# Design review: a minibinder against RecX

The target is the regulatory protein RecX from Halanaerobium, and the sequence used may be a single domain of it.

Target sequence: MDQEELKKAKNKAFKLLSYRERTIQEMRDRLEKKDFSLEVIDKVIDYLLDKDLLNEKRFSELWIRSRINNHPRGRRLIYKELRNKGVKKQIINTALDEYLSREEEIKMAEYLSNKWLRRRKEEDRSSYKLKNYLSNKGFDYDIIFEVTDK

Starting design, a minibinder of 92 residues: MTEKEKKKVKKELKKLFKKEAKKFDPKDVEKAIDLLAKNPEINELLKKAGKKKKEIIRRFLRIALQNVEEGNEEGLRALIGNIVGGKEEEEE

The predicted pose of the binder on its target:
Amino acid sequence: MDQEELKKAKNKAFKLLSYRERTIQEMRDRLEKKDFSLEVIDKVIDYLLDKDLLNEKRFSELWIRSRINNHPRGRRLIYKELRNKGVKKQIINTALDEYLSREEEIKMAEYLSNKWLRRRKEEDRSSYKLKNYLSNKGFDYDIIFEVTDK
Amino acid sequence: MTEKEKKKVKKELKKLFKKEAKKFDPKDVEKAIDLLAKNPEINELLKKAGKKKKEIIRRFLRIALQNVEEGNEEGLRALIGNIVGGKEEEEE
Repeated sequence: MDQEELKKAKNKAFKLLSYRERTIQEMRDRLEKKDFSLEVIDKVIDYLLDKDLLNEKRFSELWIRSRINNHPRGRRLIYKELRNKGVKKQIINTALDEYLSREEEIKMAEYLSNKWLRRRKEEDRSSYKLKNYLSNKGFDYDIIFEVTDK
Repeated sequence: MTEKEKKKVKKELKKLFKKEAKKFDPKDVEKAIDLLAKNPEINELLKKAGKKKKEIIRRFLRIALQNVEEGNEEGLRALIGNIVGGKEEEEE
């Protein structure tokens, strides 16, 4: 294995990580785009995991908190987003259980519901349409009904 | 930046990294903290109370630690460049 290639790949990985947390899939894709060999990429990924420079549970926690604070949506959509990032199913489920409380999810649904209502005349405030909107935002039925059936 | 300000920043960085520091050589941890404490942008991030900002600093500390441990001047330079200069991620 080429030790100079390994050093260059590690330095590229450090640069990528200086901008933000990454998933395993993203780091692999970015190193492949730079034409590092698969053997070197595998070694770099293993190194980064061993040194806690990649950590998909930590990535998921940060993603969930960002959605709660800045981009409200329900747990089903957050799950899909993390799956699209390549995070393993079990890690996502653990992170959602640990970092997204029912109260936080209700608050997000209430926020989106109130915004949806304020932008519409009373005649356009169909309960059916609001429930569909919240469903498309990734909320489960029990959350939707709690927010809308008052 | 004064030596008094650097000492205050180092103290805050040590607090922030206390749990993770136990896994590493104390000399390497001190060197990584010294590296980051020289950067005024780190001081500004430390003033913010948000959990996200503290995690950003921890990420920089983890990267700095690995570069110190390996004696990797090029990796240290890249880290410093991102802290001091631009923060635009490039697609290449």

All structures and binding outcomes here are computed predictions, with no experimental measurements behind them.

## How the starting design sits

The binder lays helix 4 across the target helix that carries Phe14, Leu17, Ser18 and Tyr19. Binder Ile63 rests against the first three of these, while binder Arg59 hydrogen-bonds to the backbone at the end of that helix. Around them, binder Lys51, Arg62 and Glu70 form salt bridges with target Glu61, Glu21 and Lys10, respectively.

Binder helix 5 meets target Ser18 through Leu79 and Asn82. Beyond it, a glutamate-rich tail reaches target Tyr19 and the basic residues Arg22, Arg30 and Lys34.

Each variant is made from, and compared with, the best design so far, called the working design.

## Helix 4 and the tail

The first edit is R59E. Binder Arg59 hydrogen-bonds to the backbone of target Leu17, Ser18 and Tyr19, and lies against Arg20 and Glu21. Predicted affinity for the target after R59E is greatly reduced, and the starting design stays. The variant has no reliable placement on the target. The end of a helix exposes carbonyl oxygens that suit a positive hydrogen-bond donor, so glutamate probably replaces attraction with repulsion.

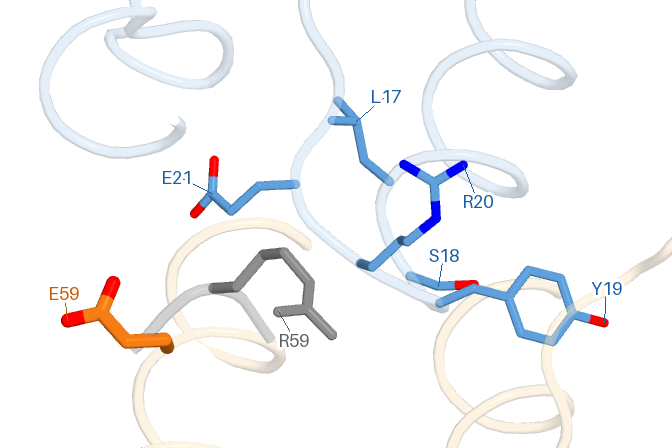
R59E beside target residues Leu17 through Glu21, with the old side chain in gray, the new one in orange and target residues in blue. Each close-up shows one of several predicted models, with close polar atoms joined by dashes; the description keeps to bonds found in a majority of the models.

E91L edits the tail, where binder Glu91 has no lasting contact with the target. It seems that E91L is favorable to predicted binding, and this variant becomes the working design. Leu91 finds no consistent partner in this model either, and binder Glu89 loses its salt bridge to target Arg30. The contacts do not explain the gain.

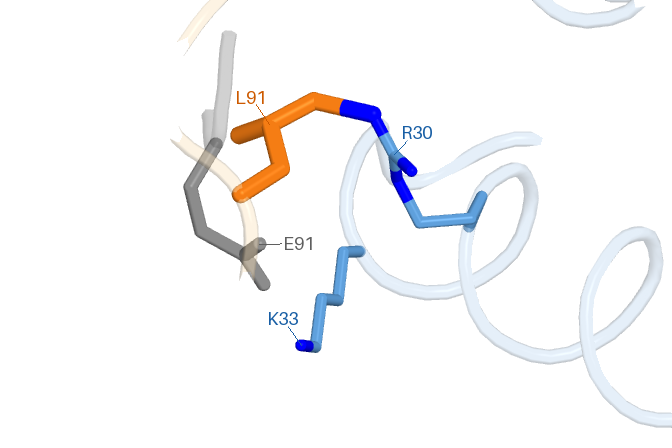
E91L in the binder's tail, with target Arg30 and Lys33.

G86W puts tryptophan in the loop after helix 5, where binder Gly86 only grazes target Tyr19. Binding after G86W is predicted to be much weaker, and the edit is dropped. No dependable bound arrangement emerges. The loop may need glycine's backbone freedom, or it may lack room for so large a ring.

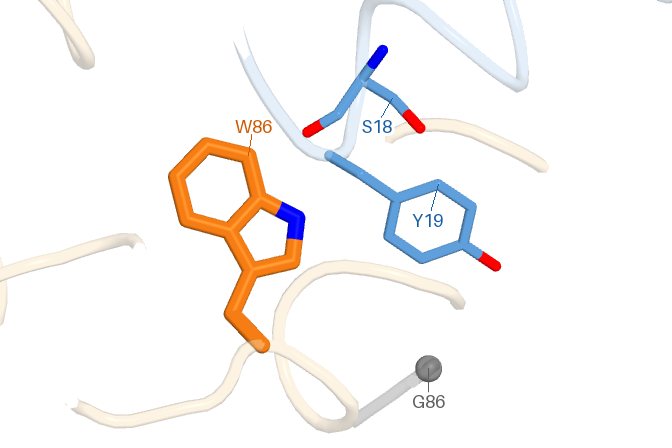
G86W near target Ser18 and Tyr19, with the variant laid onto the earlier design's pose.

## Along helix 4 and its adjoining loop

E55K reverses the charge of binder Glu55, which rests against target Leu62. Computed affinity after E55K falls sharply, so Glu55 stays. The modelled complex is too uncertain to show new contacts. Target Arg58 and Arg65 lie on the same helix as Leu62, and another positive charge may be unwelcome near them.

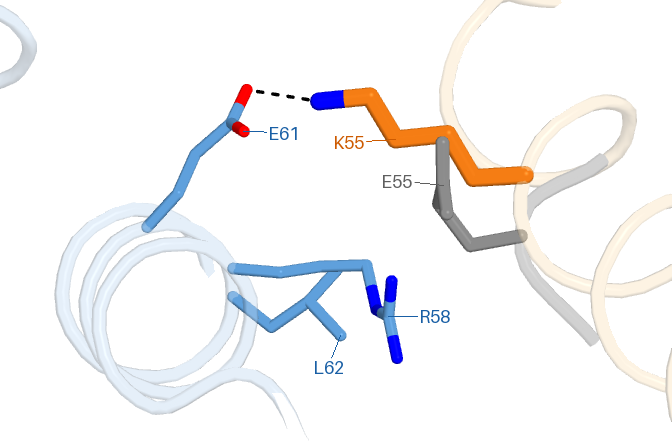
E55K with target Arg58, Glu61 and Leu62.

N72Y replaces binder Asn72, a loop residue that hydrogen-bonds to target Asn11. Placed in the working design, N72Y appears highly unfavorable to modelled binding and is not kept. The binder has no well-defined position on the target. Tyrosine can also hydrogen-bond, but its hydroxyl sits at the far end of a ring and probably cannot reproduce the short link between two amides.

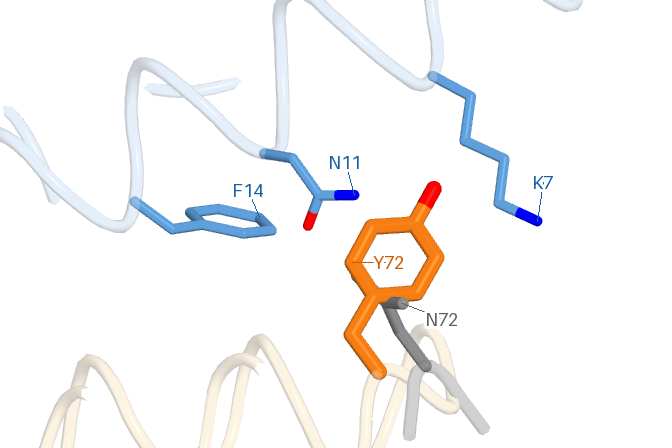
N72Y with target Lys7, Asn11 and Phe14.

I63T changes binder Ile63, which nestles against target Phe14, Leu17 and Ser18. Binding after I63T is expected to be far weaker, and isoleucine is retained. The prediction offers no trustworthy complex. Threonine keeps the branched shape but is shorter and polar, so it likely covers this largely hydrophobic patch poorly.

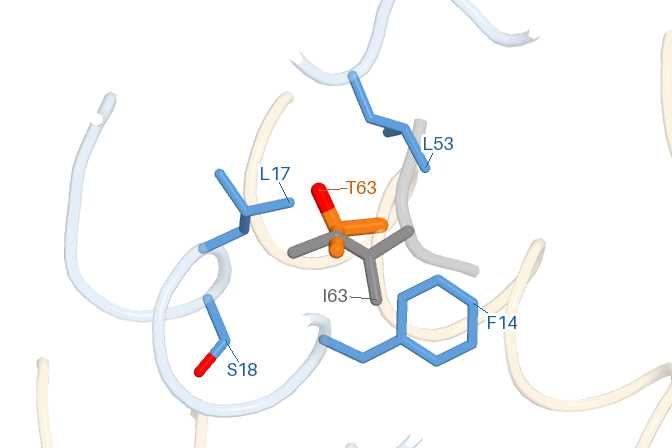
I63T with target Phe14, Leu17, Ser18 and Leu53.

R59E comes up again, now in the design carrying Leu91. Binder Arg59 still bonds to the backbone of target Leu17, Ser18 and Tyr19 and touches Arg20 and Glu21. Predicted affinity is again greatly reduced, and the working design stands. The variant once more lacks a reliable placement, which suggests that the altered tail cannot compensate for an acid facing those carbonyls and target Glu21.

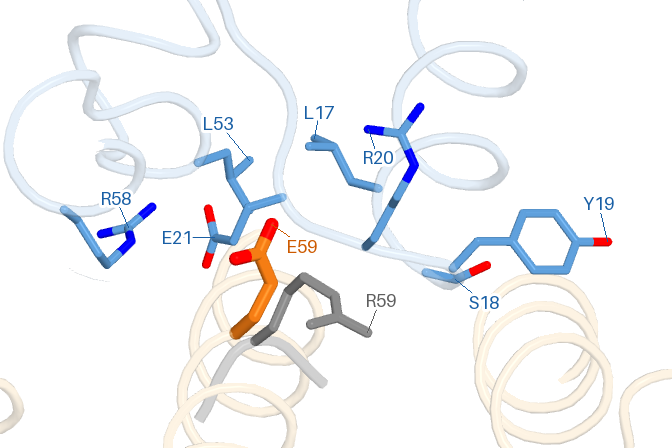
R59E laid onto the earlier design's pose, with target Leu17 through Glu21, Leu53 and Arg58.

## The surface around target Tyr19 and Asn11

E88R reverses a charge in the tail. In the working design, binder Glu88 lies against target Tyr19 and forms salt bridges with Arg20, Arg22 and Arg30. The edit appears favorable to computed binding, and it joins E91L in the working design. Arg88 gives up those bridges and only brushes target Tyr19. However, binder Lys87 now leans on Tyr19, and binder Glu89 makes a backbone-to-backbone hydrogen bond with it. The gain may come from the tail settling differently, more than from any contact of the arginine itself.

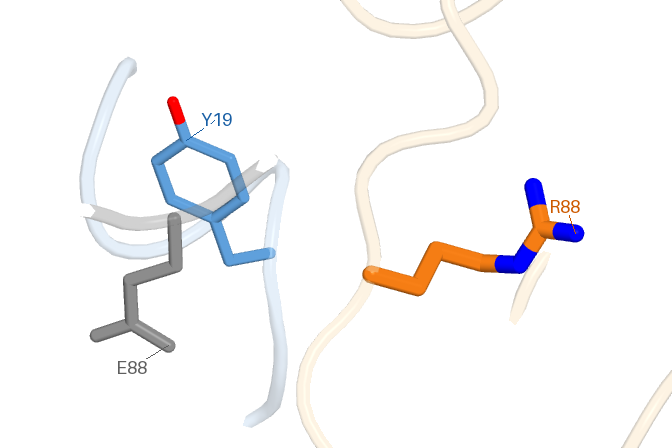
E88R near target Tyr19, with the old binder laid onto the new pose.

R59A trims binder Arg59, which at this stage bonds to the backbone of target Leu17 and Ser18 and lies along Arg20 and Glu21. Modelled binding after R59A is much weaker, so arginine stays. No convincing bound position is found. Alanine brings no negative charge, so repulsion alone cannot account for the results at this site. Losing arginine's reach and hydrogen bonds is the likelier common cause.

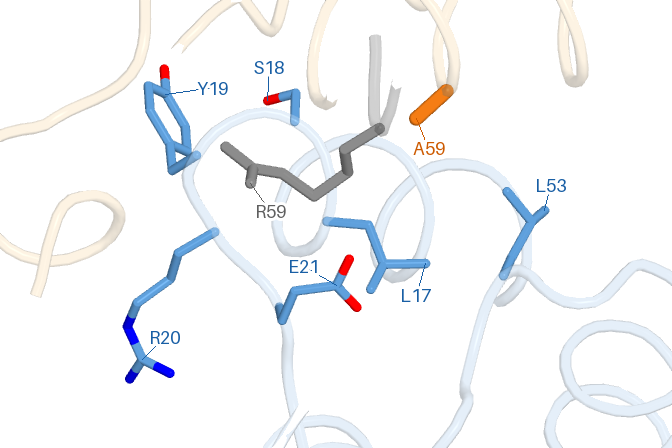
R59A with target Leu17 through Glu21 and Leu53.

E74G removes the side chain of binder Glu74, a helix 5 residue in faint contact with target Asn11. Predicted affinity after E74G drops steeply, and the edit is discarded. The variant cannot be placed with confidence. Such a light contact hardly explains the loss, though glycine could loosen the helix.

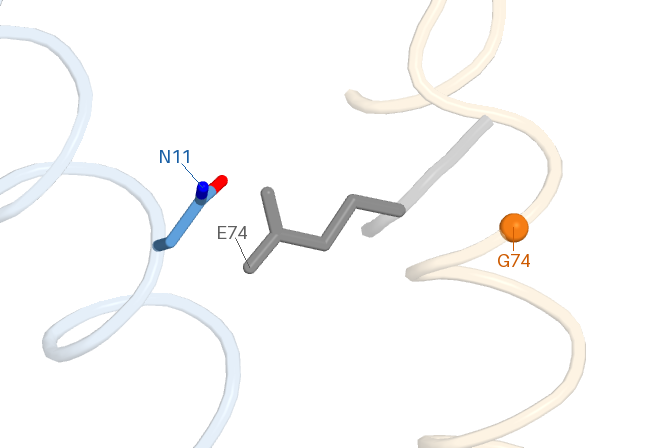
E74G with target Asn11.

E90K changes binder Glu90, a tail residue that just reaches target Arg20. It seems that E90K is of little consequence for predicted binding, and the working design keeps Glu90. Lys90 makes a backbone hydrogen bond with target Arg20, without clear benefit. Since opposite charges fare about equally, this side chain probably contributes little.

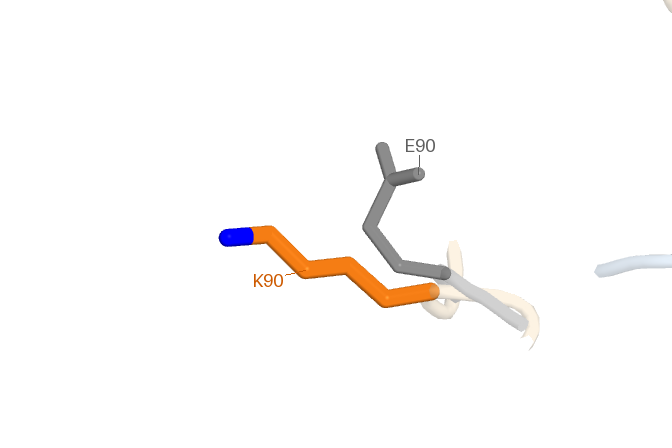
E90K, with no target residue close enough to be drawn.

I63F puts an aromatic ring in place of binder Ile63, which sits against target Phe14, Leu17 and Ser18. Binding after I63F is computed to be far weaker, and Ile63 remains. The complex is too poorly defined to assign contacts. Both the smaller, polar threonine and the larger, hydrophobic phenylalanine fare badly, so the site appears to depend on a close fit of shape.

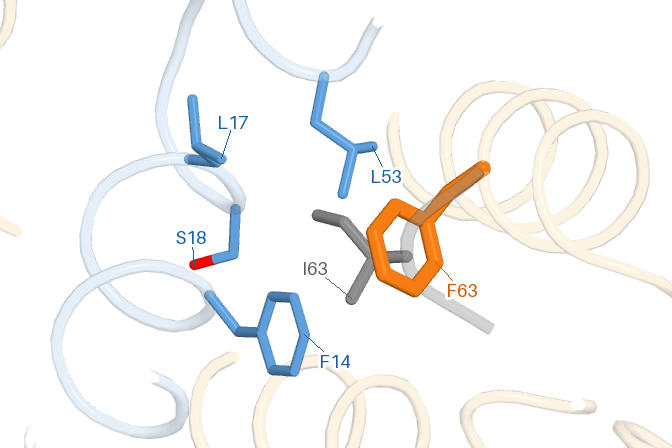
I63F with target Phe14, Leu17, Ser18 and Leu53.

E89L replaces binder Glu89. Besides its backbone bond to target Tyr19, this residue lies against Tyr19 and Arg20 and forms salt bridges with Arg20 and Arg22. Expected affinity after E89L is greatly reduced, and the edit is left out. Leu89 keeps the backbone bond and still touches target Arg20, but the salt bridges vanish and binder Lys87 no longer rests on target Tyr19. The charge pairing probably holds the tail in a way the backbone bond alone cannot.

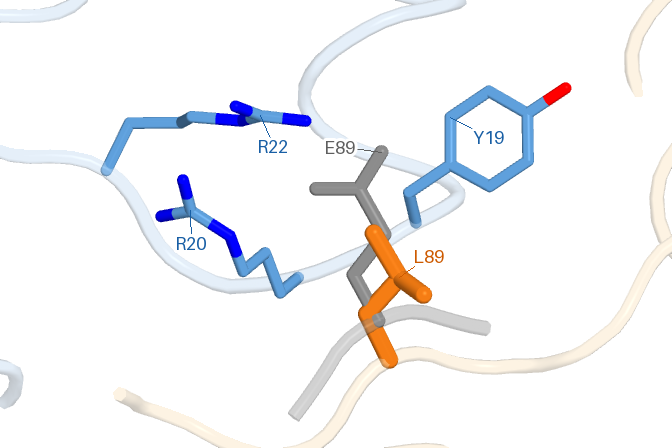
E89L with target Tyr19, Arg20 and Arg22.

E74Q swaps binder Glu74, still only skimming target Asn11, for a neutral residue of similar size. In the working design, E74Q looks strongly unfavorable to predicted binding, so glutamate stays. No dependable placement results. Glutamine suits helices well, so backbone loosening cannot explain both edits here. Both remove a negative charge, which may matter to the binder's fold or its attraction to the target, though the contacts do not show how.

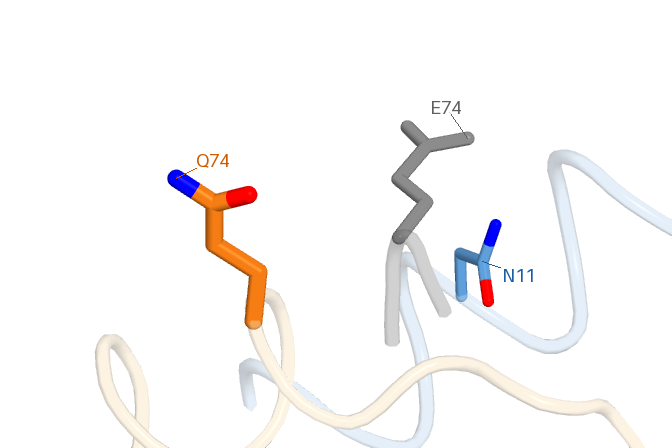
E74Q near target Asn11, with the variant laid onto the earlier design's pose.

E89Y returns to binder Glu89, with its backbone bond to target Tyr19 and its salt bridges to Arg20 and Arg22. Predicted binding after E89Y is much weaker, and the working design is unchanged. Tyr89 makes only glancing contact with target Ser18 and Tyr19, and even the backbone bond is gone. Together with the leucine variant, this suggests that hydrophobic bulk cannot substitute for an acid beside these arginines.

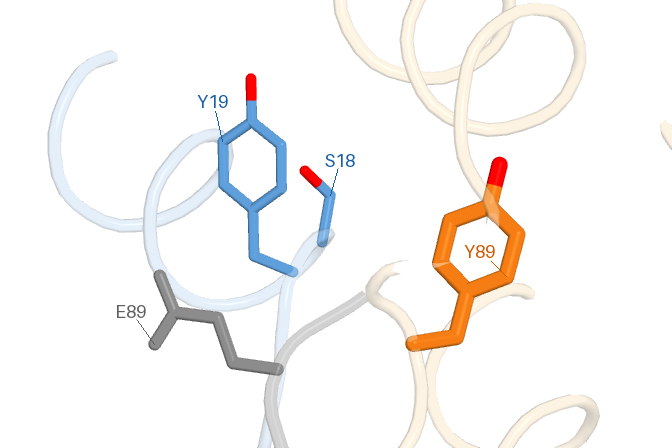
E89Y near target Ser18 and Tyr19, with the old binder laid onto the new pose.

## Helix 4 beside target Tyr47

E70D shortens binder Glu70, which forms a salt bridge with target Lys10 and a hydrogen bond with Tyr47. Predicted affinity after E70D is improved, and the edit is carried forward. Asp70 keeps the bond to target Tyr47 and loses the salt bridge, while binder Gln66 now also rests against Tyr47. The shorter acid may let helix 4 sit more snugly on the tyrosine.

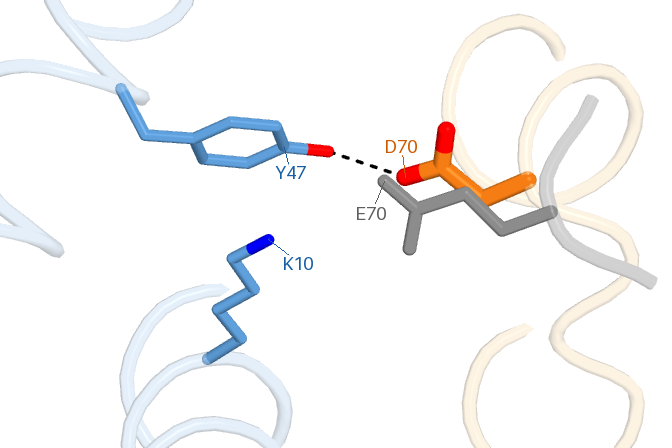
E70D with target Lys10 and Tyr47.

## The whole interface

The best design carries E70D, E88R and E91L. Its predicted binding is far better than that of the starting design, and its interface is modelled with confidence.

Final sequence: MTEKEKKKVKKELKKLFKKEAKKFDPKDVEKAIDLLAKNPEINELLKKAGKKKKEIIRRFLRIALQNVEDGNEEGLRALIGNIVGGKREELE

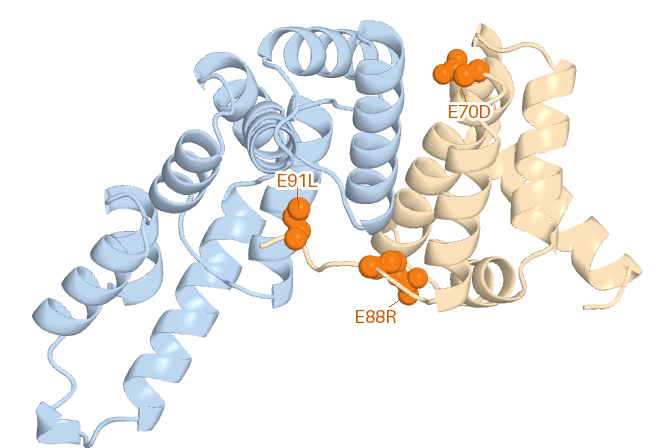
The whole final complex, with the target in pale blue, the binder in pale orange and the side chains changed by E70D, E88R and E91L as orange spheres.

In this model, binder Leu91 lies against target Phe59, Leu62 and Trp63, and binder Glu92 pairs with target Arg67. Leu91 lacks those contacts when first introduced, so they are no sure explanation of its earlier gain. Binder Glu74 now hydrogen-bonds to target Asn11, and binder Glu69 pairs with target Lys51.

## What RecX wants from a binder

The predictions favor an interface carried by helix 4. Binder position 59 calls for arginine, a long, positive donor for the backbone of target Leu17 to Tyr19. Position 63 calls for a hydrophobic side chain of isoleucine's size and shape against target Phe14 and Leu17. At position 70, the shorter acid is preferred beside target Tyr47, with binder Gln66 alongside. The predictions also favor keeping binder Glu55, Asn72, Glu74 and Gly86.

In the tail, they favor an acid at position 89 facing target Arg20 and Arg22, together with arginine at 88 and leucine at 91. Position 90 accepts either glutamate or lysine. Charge is therefore best judged site by site, since a design can give up a salt bridge and still gain in predicted binding.

The edits to avoid, on these predictions, are those that remove binder Arg59, resize Ile63, put bulky rings at 72 or 86, reverse the charge at 55, or take the acid from 74 or 89.